# Fitting an antibody to a helical face of KLLA0E09945p

This site on the Kluyveromyces protein KLLA0E09945p poses a mixed chemical problem. Its helices display carboxylates and asparagine amides, which are costly to strip of water without supplying a partner, alongside aromatic and aliphatic side chains that are better covered. The binder, an antibody Fv, has to accommodate both kinds of surface.

Target: MSYESDDSSDGEPITHPTQVYQRIYEKEADSHLQERFALEREADAAEKEYLKVADEWKKKPTPNLEQRMNDLSDRCEEINENLNDANESWINSYSVAMYYKDKERRELEEDSD

Starting design: VH: QVQLVQSGAEVKKPGASVKLSCKASGYALIFSIINWVRQAPGQGLEWIGRIAAKNGATSYAQKFQGRATLTADESTSTAYMELSSLRSEDTAVYFCAREREYSNPNYFGYWGQGTLVTVSS VL: DIQMTQSPSSLSASVGDRVTITCRASQSISFYLNWYQQKPGKAPKLLIYAAAILQSGVPSRFSGSGSGTDFTLTISSLQPEDFATYYCQQSNSLPWTFGQGTKVEIK

The two are predicted to dock like this:
């Protein structure tokens, strides 16, 4: 990610600080969103494997197949917990980005008056 | 491709009951919450209720409490909705829709094709 | 129950137009708002969830914004396949509720 010049040195004003914070938190939000997409793919794969093992178990129940189904169910629950965490992180980051976006809009409206 | 396949159209008289089915394929029903939504002719979408297939937990809209019954059968990968004491205003297309259990946010990513229920004398 | 009010109820637009549909919740629903598209005789299709997240496979001309009580669905350049009815739906708290729908027609 490349920022427009918001670096300040002694005596130079910071020209667009709200845009820098907005961009930082938008980038952070996108990172959480990409994590959510990856977790969704991982959940889909685990569900498919569960279906396969469950079909085999229906034909011939064995303790090994039962254990595999339990392990896959536990994995799906863990993935869902991680999905919820990624969503909460996205909400937090996106909300902060929108706060700075709205703050810039309010400041521009005040200046135009 | 439809991944939720619903039962065929039904014609019923007032006072009867109907039981609709929604068969899941391509993913495990046990990891799903199945929602039921209806749409009367020319009208909008109305949520009826949902069932978590893993443990059978249900929630219903107040309007349908006591008339709608949701069940799920993991062995056949099929969810059911039964609606009793039918009236002409229950004429609608009934959809099932899947949300992922324990996921937040909740949304309906996959929908069945719908089942028309016609209630007339 | 959380009431969802869409505006407008219907609109006519030309291919290429920018279309904006709004949805208002009777109380705050944070970011827990979904948008669906429905064509005649078909099941609804998910477009957007969590107010702003585009579902996989949905064209980028669709976008969502908003939080709290006021939400917007925007189609940046309307295409022939976009003539449909659009519904918002809150997933903040049970019972889930839908807006009344917005029908988008060809002018």
């Amino acid at each position: 990610m490349s920022y427009e010049s918001d670096d300040s040195s002694d005596g130079e004003p910071i020209t667009h600080p709200t845009q820098v914070y907005q961009r930082i938190y938008e980038k952070e939000a996108d990172s959480h969103l990409q994590e959510r997409f990856a977790l969704e793919r991982e959940a889909d794969a685990a569900e498919k494997e569960y279906l396969k093992v469950a079909d085999e178990w229906k034909k011939k129940p064995t303790p090994n197949l039962e254990q595999r189904m339990n392990d896959l169910s536990d994995r799906c629950e863990e993935i869902n917990e991680n999905l919820n965490d990624a969503n909460e992180s996205w909400i937090n980051s996106y909300s902060v980005a929108m706060y700075y976006k709205d703050k810039e809009r309010r400041e521009l409206e005040e200046d135009s008056d | 491709q439809v991944q939720l396949v619903q039962s065929g159209a039904e014609v019923k008289k007032p006072g009867a009951s109907v039981k609709l089915s929604c068969k899941a394929s391509g993913y495990a029903l046990i990891f799903s919450i199945i929602n039921w939504v209806r749409q009367a002719p020319g009208q909008g979408l109305e949520w009826i209720g949902r069932i978590a297939a893993k443990n059978g937990a249900t929630s219903y809209a107040q309007k349908f409490q006591g008339r709608a019954t949701l069940t799920a059968d993991e062995s056949t990968s099929t969810a059911y909705m039964e609606l009793s004491s039918l009236r002409s205003e229950d004429t609608a297309v009934y959809f099932c829709a899947r949300e992922r259990e324990y996921s937040n946010p909740n949304y309906f990513g996959y929908w069945g094709q719908g089942t028309l229920v016609t209630v007339s004398s | 129950d959380i009431q969802m009010t869409q505006s407008p109820s219907s609109l006519s637009a030309s291919v290429g137009d920018r279309v904006t549909i709004t949805c208002r919740a009777s109380q705050s629903i944070s970011f827990y708002l979904n948008w669906y598209q429905q064509k005649p005789g078909k099941a609804p299709k998910l477009l957007i969830y969590a107010a702003a997240i585009l579902q996989s496979g949905v064209p980028s001309r669709f976008s969502g914004s908003g939080s709290g009580t006021d939400f917007t669905l925007t189609i940046s350049s309307l295409q022939p396949e976009d003539f449909a009815t659009y519904y918002c739906q809150q997933s903040n708290s049970l019972p889930w509720t839908f807006g009344q729908g917005t029908k988008v027609e060809i002018k």

All structures and outcomes here come from computation, with nothing measured at the bench. H: and L: mark the antibody's heavy and light chains, and unprefixed residues belong to the target. Numbering runs sequentially along each chain and follows no antibody scheme.

## Round 1

Tyrosine goes in place of L:Leu94, a CDR-L3 residue with no stable contact to the target. Predicted binding is about the same. The tyrosine finds no partner either, probably because it sits too far away, and the starting design stays.

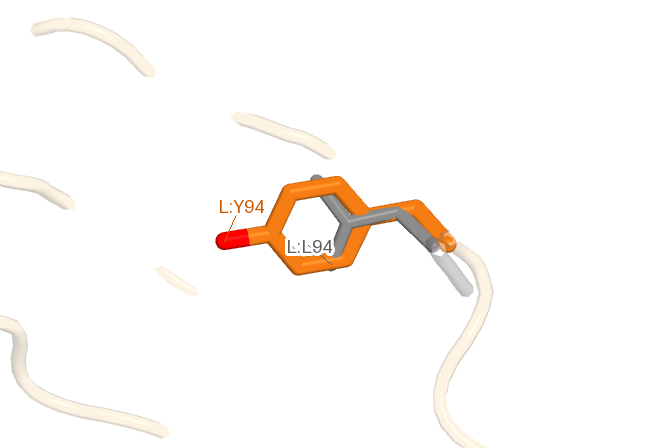
Tyrosine (orange) in place of L:Leu94 (gray), with no target residue (blue in other close-ups) near enough to draw. These views use one predicted model apiece and draw its polar contacts as dashes; the discussion ignores those that don't recur across predictions.

## Round 2

In CDR-H3, tyrosine takes the place of H:Ser103, which grazes Arg36 and Asn84. The model sees little difference, so serine remains. Tyrosine rests against Asn84 and makes a backbone hydrogen bond to it, apparently without net benefit.

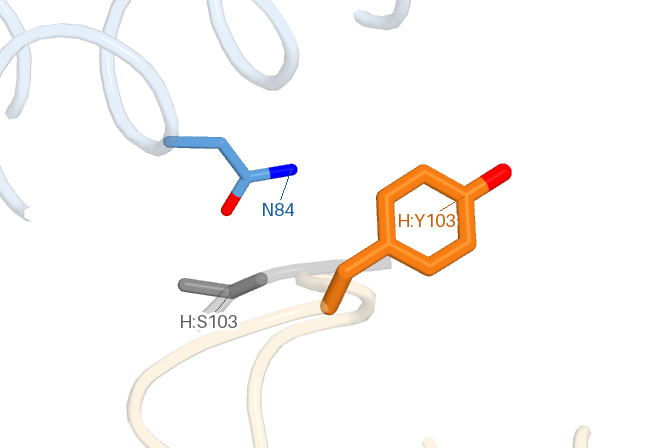
Tyrosine in place of H:Ser103 beside Asn84, with the old binder superposed on the new pose.

## Round 3

H:Tyr102 lies against Asn80 and hydrogen-bonds through its backbone to Asn84. With glutamine in its place, the design is about as good a predicted binder. Glutamine only brushes Arg36, Leu83 and Asn84, suggesting that the original contacts are dispensable. Tyrosine stays.

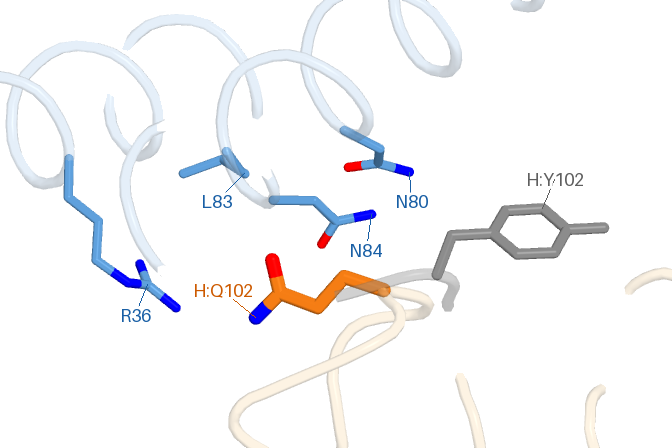
Glutamine in place of H:Tyr102, with Arg36, Asn80, Leu83 and Asn84.

## Round 4

Valine is tried in place of H:Asn104, whose backbone hydrogen-bonds to Asn84 and Asn87. Predicted binding hardly moves, and asparagine is retained. The bond to Asn87 goes, but that to Asn84 survives, presumably because it needs no particular side chain.

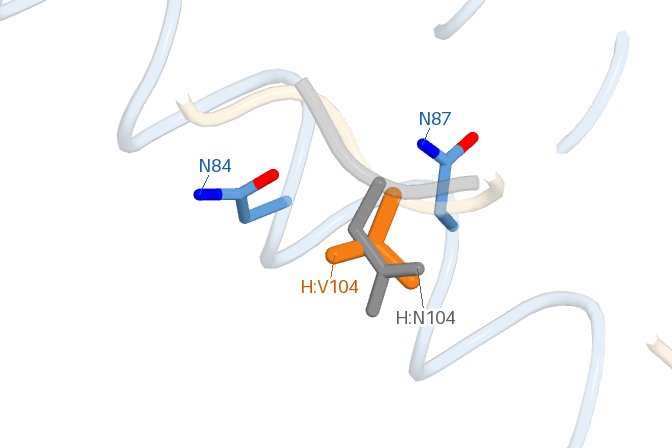
Valine in place of H:Asn104, near Asn84 and Asn87.

## Round 5

Two substitutions come together: proline in place of H:Ile30, which touches Tyr50 from CDR-H1, and leucine in place of H:Arg100, which forms salt bridges from CDR-H3 to Asp44 and Glu47. By the model, this design is far less likely to bind, and both are dropped.

Proline scarcely reaches Tyr50, and leucine holds no lasting contact. Backbone hydrogen bonds from CDR-H3 to Asn80 and Asn84 disappear, although H:Ala28 now engages Glu47 and H:Tyr102 meets Cys76. Lost charge pairing and a shifted loop are plausible causes, but this round cannot separate the substitutions.

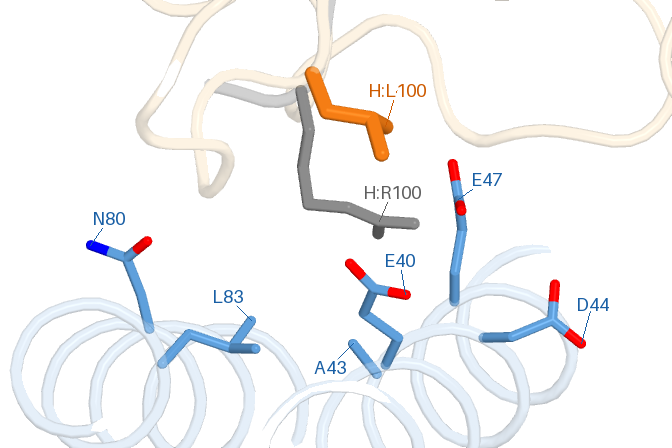
Leucine in place of H:Arg100, with Glu40, Ala43, Asp44, Glu47, Asn80 and Leu83.

## Round 6

At the base of CDR-H3, tyrosine goes in place of H:Arg98, a salt-bridge partner of Glu47. Predicted binding is weaker, so arginine stays. The ring makes only glancing contact with Glu47. The cost may come from removing positive charge near an acidic surface, or from fitting a rigid ring where a flexible chain lay.

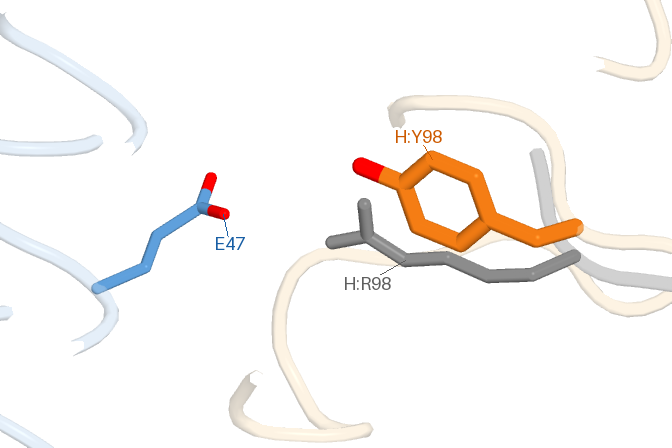
Tyrosine in place of H:Arg98, beside Glu47.

## Round 7

Tyrosine now takes the place of H:Asn104, with its backbone bonds to Asn84 and Asn87. The design is about equally likely to bind, by the model, and is not adopted. Tyrosine preserves the Asn84 bond and leans on Asn87, perhaps an even trade of hydrogen bonding for packing.

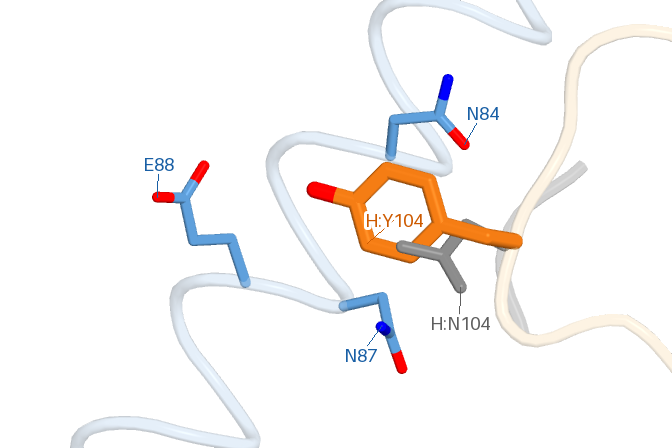
Tyrosine in place of H:Asn104, with Asn84, Asn87 and Glu88.

## Round 8

Leucine in place of H:Arg100, the partner of Asp44 and Glu47, is tried alone. This is a poorer predicted binder, and the starting design remains the best so far.

The salt bridges vanish, as do the loop's backbone bonds to Asn80 and Asn84, while H:Tyr102 picks up Ala43 and Glu47. Arginine therefore seems both to pair with the acids and to hold CDR-H3 in register. The larger loss in round 5 suggests that proline did additional harm there.

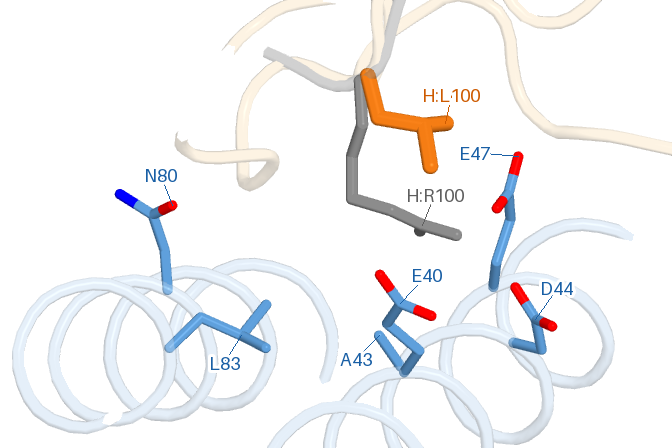
Leucine alone in place of H:Arg100, with Glu40, Ala43, Asp44, Glu47, Asn80 and Leu83.

## Round 9

In CDR-H1, H:Phe31 nestles among Glu47, Tyr50, Ser73 and Cys76. Isoleucine in its place weakens predicted binding and is discarded. It keeps Glu47 and Cys76 but loses Tyr50 and Ser73, so a smaller, branched side chain probably cannot span this patch.

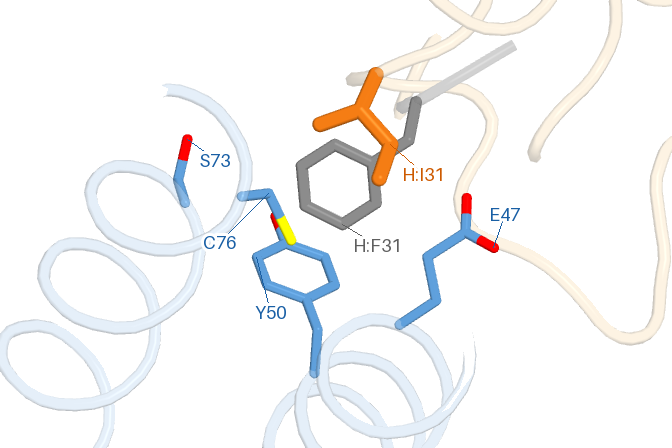
Isoleucine in place of H:Phe31, among Glu47, Tyr50, Ser73 and Cys76.

## Round 10

Asparagine goes in place of H:Pro105, a CDR-H3 residue resting against Asn87. Predicted binding is stronger, making this the best design so far.

The new residue keeps that packing and adds a hydrogen bond to Asn87. Its neighbor H:Asn104 gives up its backbone bond to Asn87 but now uses its side chain to bond with Asn87 and the backbone of Asn84. Amides both donate and accept hydrogen bonds, and removing the proline ring may let the loop settle into such a network.

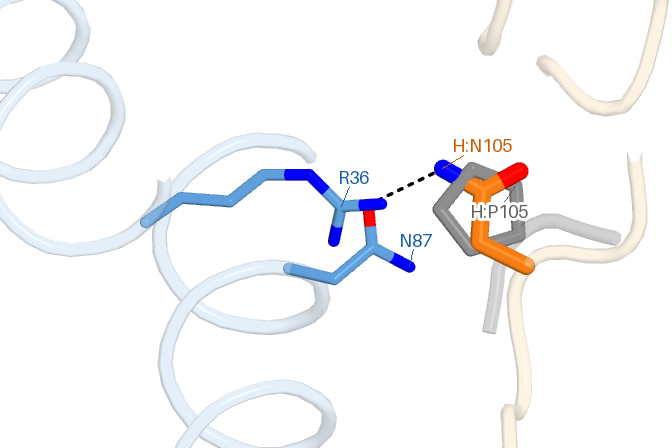
Asparagine in place of H:Pro105, with Arg36 and Asn87.

## Round 11

On this new background, glutamine takes the place of H:Asn104, which lies against Asn84 and hydrogen-bonds with Asn84, Asn87 and Glu88. The model makes binding less likely, so asparagine stays.

Glutamine keeps the packing and backbone bond at Asn84 but loses the side-chain bonds. H:Asn105 also loses its packing against Asn87, although H:Tyr107 gains a bond to Arg36. An extra methylene probably misplaces the amide. Valine and tyrosine may have been tolerated because this network had not yet formed.

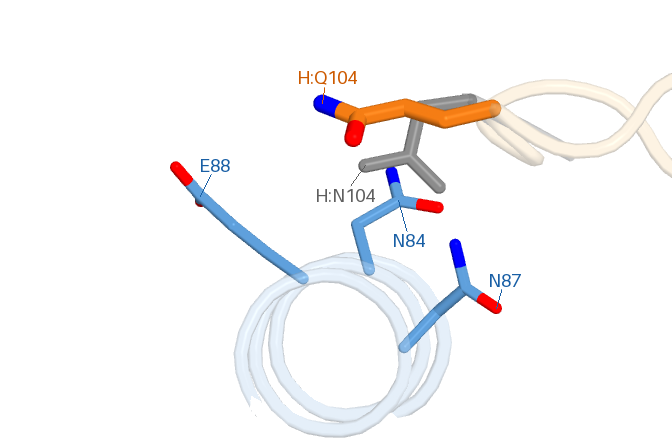
Glutamine in place of H:Asn104, with Asn84, Asn87 and Glu88.

## Round 12

Asparagine goes in place of H:Glu101, whose backbone bonds to Asn80, and tyrosine in place of L:Phe31, which covers Trp90, Ile91, Tyr94 and Ser95 from CDR-L1. The result is a better predicted binder, and both carry forward.

The Asn80 bond persists, and tyrosine covers the same patch except for Trp90. H:Tyr102 gains packing and a hydrogen bond with Glu77, and H:Tyr107 bonds to Arg36. Meanwhile H:Asn105 loses its bond to Asn87, and L:Ile53 leaves Phe37. Shedding a negative charge near an acidic target could help, but neither substitution can be credited alone.

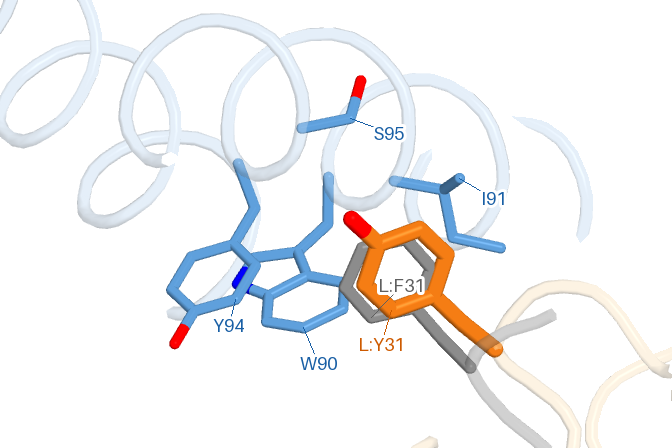
Tyrosine in place of L:Phe31, with Trp90, Ile91, Tyr94 and Ser95.

## Round 13

The framework residue L:Tyr49 lies along Arg36 and hydrogen-bonds to it. With aspartate in its place, binding is more likely, by the model, and this becomes the best design so far.

Aspartate forms a salt bridge with Arg36. Nearby, L:Ala50 reaches Trp90 and L:Ile53 meets Arg36, while H:Tyr102 lets go of Glu77 and Asn80. Charge pairing is the likely gain, and the shorter side chain may also let CDR-L2 approach more closely.

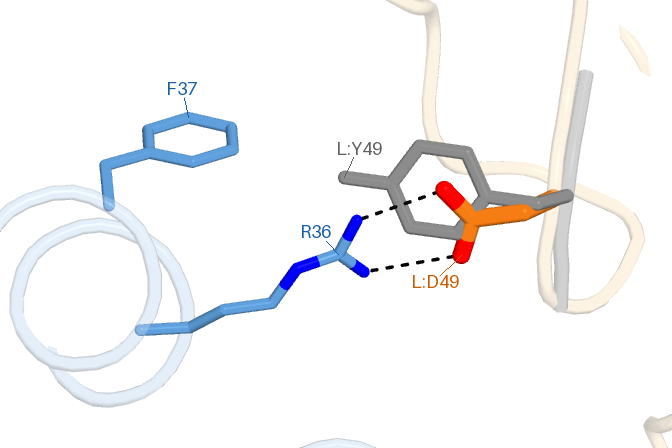
Aspartate in place of L:Tyr49, with Arg36 and Phe37.

## Round 14

Lysine is tried in place of H:Arg98, still paired with Glu47. Predicted binding is essentially unchanged, and arginine is kept. Lysine makes no persistent target contact, while H:Arg100 gains contact with Leu83. Read alongside round 6, this suggests that positive charge or flexibility matters more here than the salt bridge itself.

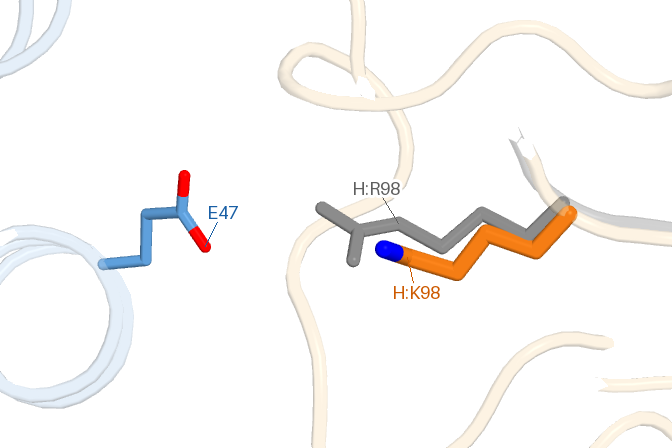
Lysine in place of H:Arg98, near Glu47.

## Round 15

Tryptophan goes in place of H:Phe31, still seated against Glu47, Tyr50, Ser73 and Cys76. Predicted binding weakens, so phenylalanine stays. The indole touches the same residues, but H:Ala28 and H:Ile30 lose Tyr50, and H:Asn101 loses its backbone bond to Asn80. The larger ring probably props its neighbors away from the target.

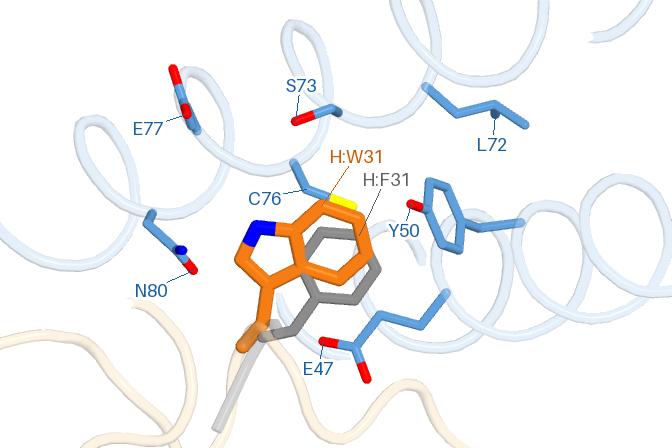
Tryptophan in place of H:Phe31, with surrounding residues including Glu47, Tyr50, Ser73, Cys76 and Asn80.

## What this target wants

The best design overall comes from round 13 and is a far better predicted binder than the start, with a confidently modelled interface. It carries H:Asn101, H:Asn105, L:Tyr31 and L:Asp49.

Final design: VH: QVQLVQSGAEVKKPGASVKLSCKASGYALIFSIINWVRQAPGQGLEWIGRIAAKNGATSYAQKFQGRATLTADESTSTAYMELSSLRSEDTAVYFCARERNYSNNNYFGYWGQGTLVTVSS VL: DIQMTQSPSSLSASVGDRVTITCRASQSISYYLNWYQQKPGKAPKLLIDAAAILQSGVPSRFSGSGSGTDFTLTISSLQPEDFATYYCQQSNSLPWTFGQGTKVEIK

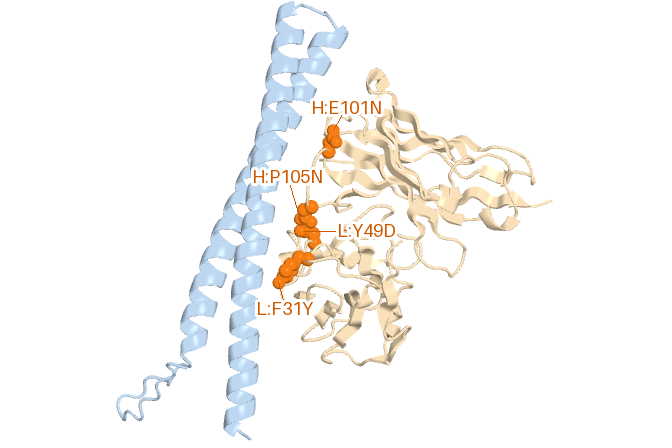
The final complex, with the target pale blue, the binder pale orange and side chains that differ from the start as orange spheres.

The predictions favor locally matched charges: arginine at H:100 against Asp44 and Glu47, arginine or lysine at H:98, and aspartate at L:49 facing Arg36. They favor asparagines at H:104 and H:105 beside Asn84 and Asn87, and phenylalanine at H:31 over a smaller or larger replacement. Light-chain aromatic and aliphatic residues cover Trp90, Ile91 and Tyr94, though the benefit of L:Tyr31 and H:Asn101 is seen only as a pair.

The substitutions tried at L:94, H:102 and H:103 make little predicted difference. The predictions argue against neutral replacements for the CDR-H3 arginines, against lengthening H:Asn104 once its network has formed, and, less certainly, against proline at H:30.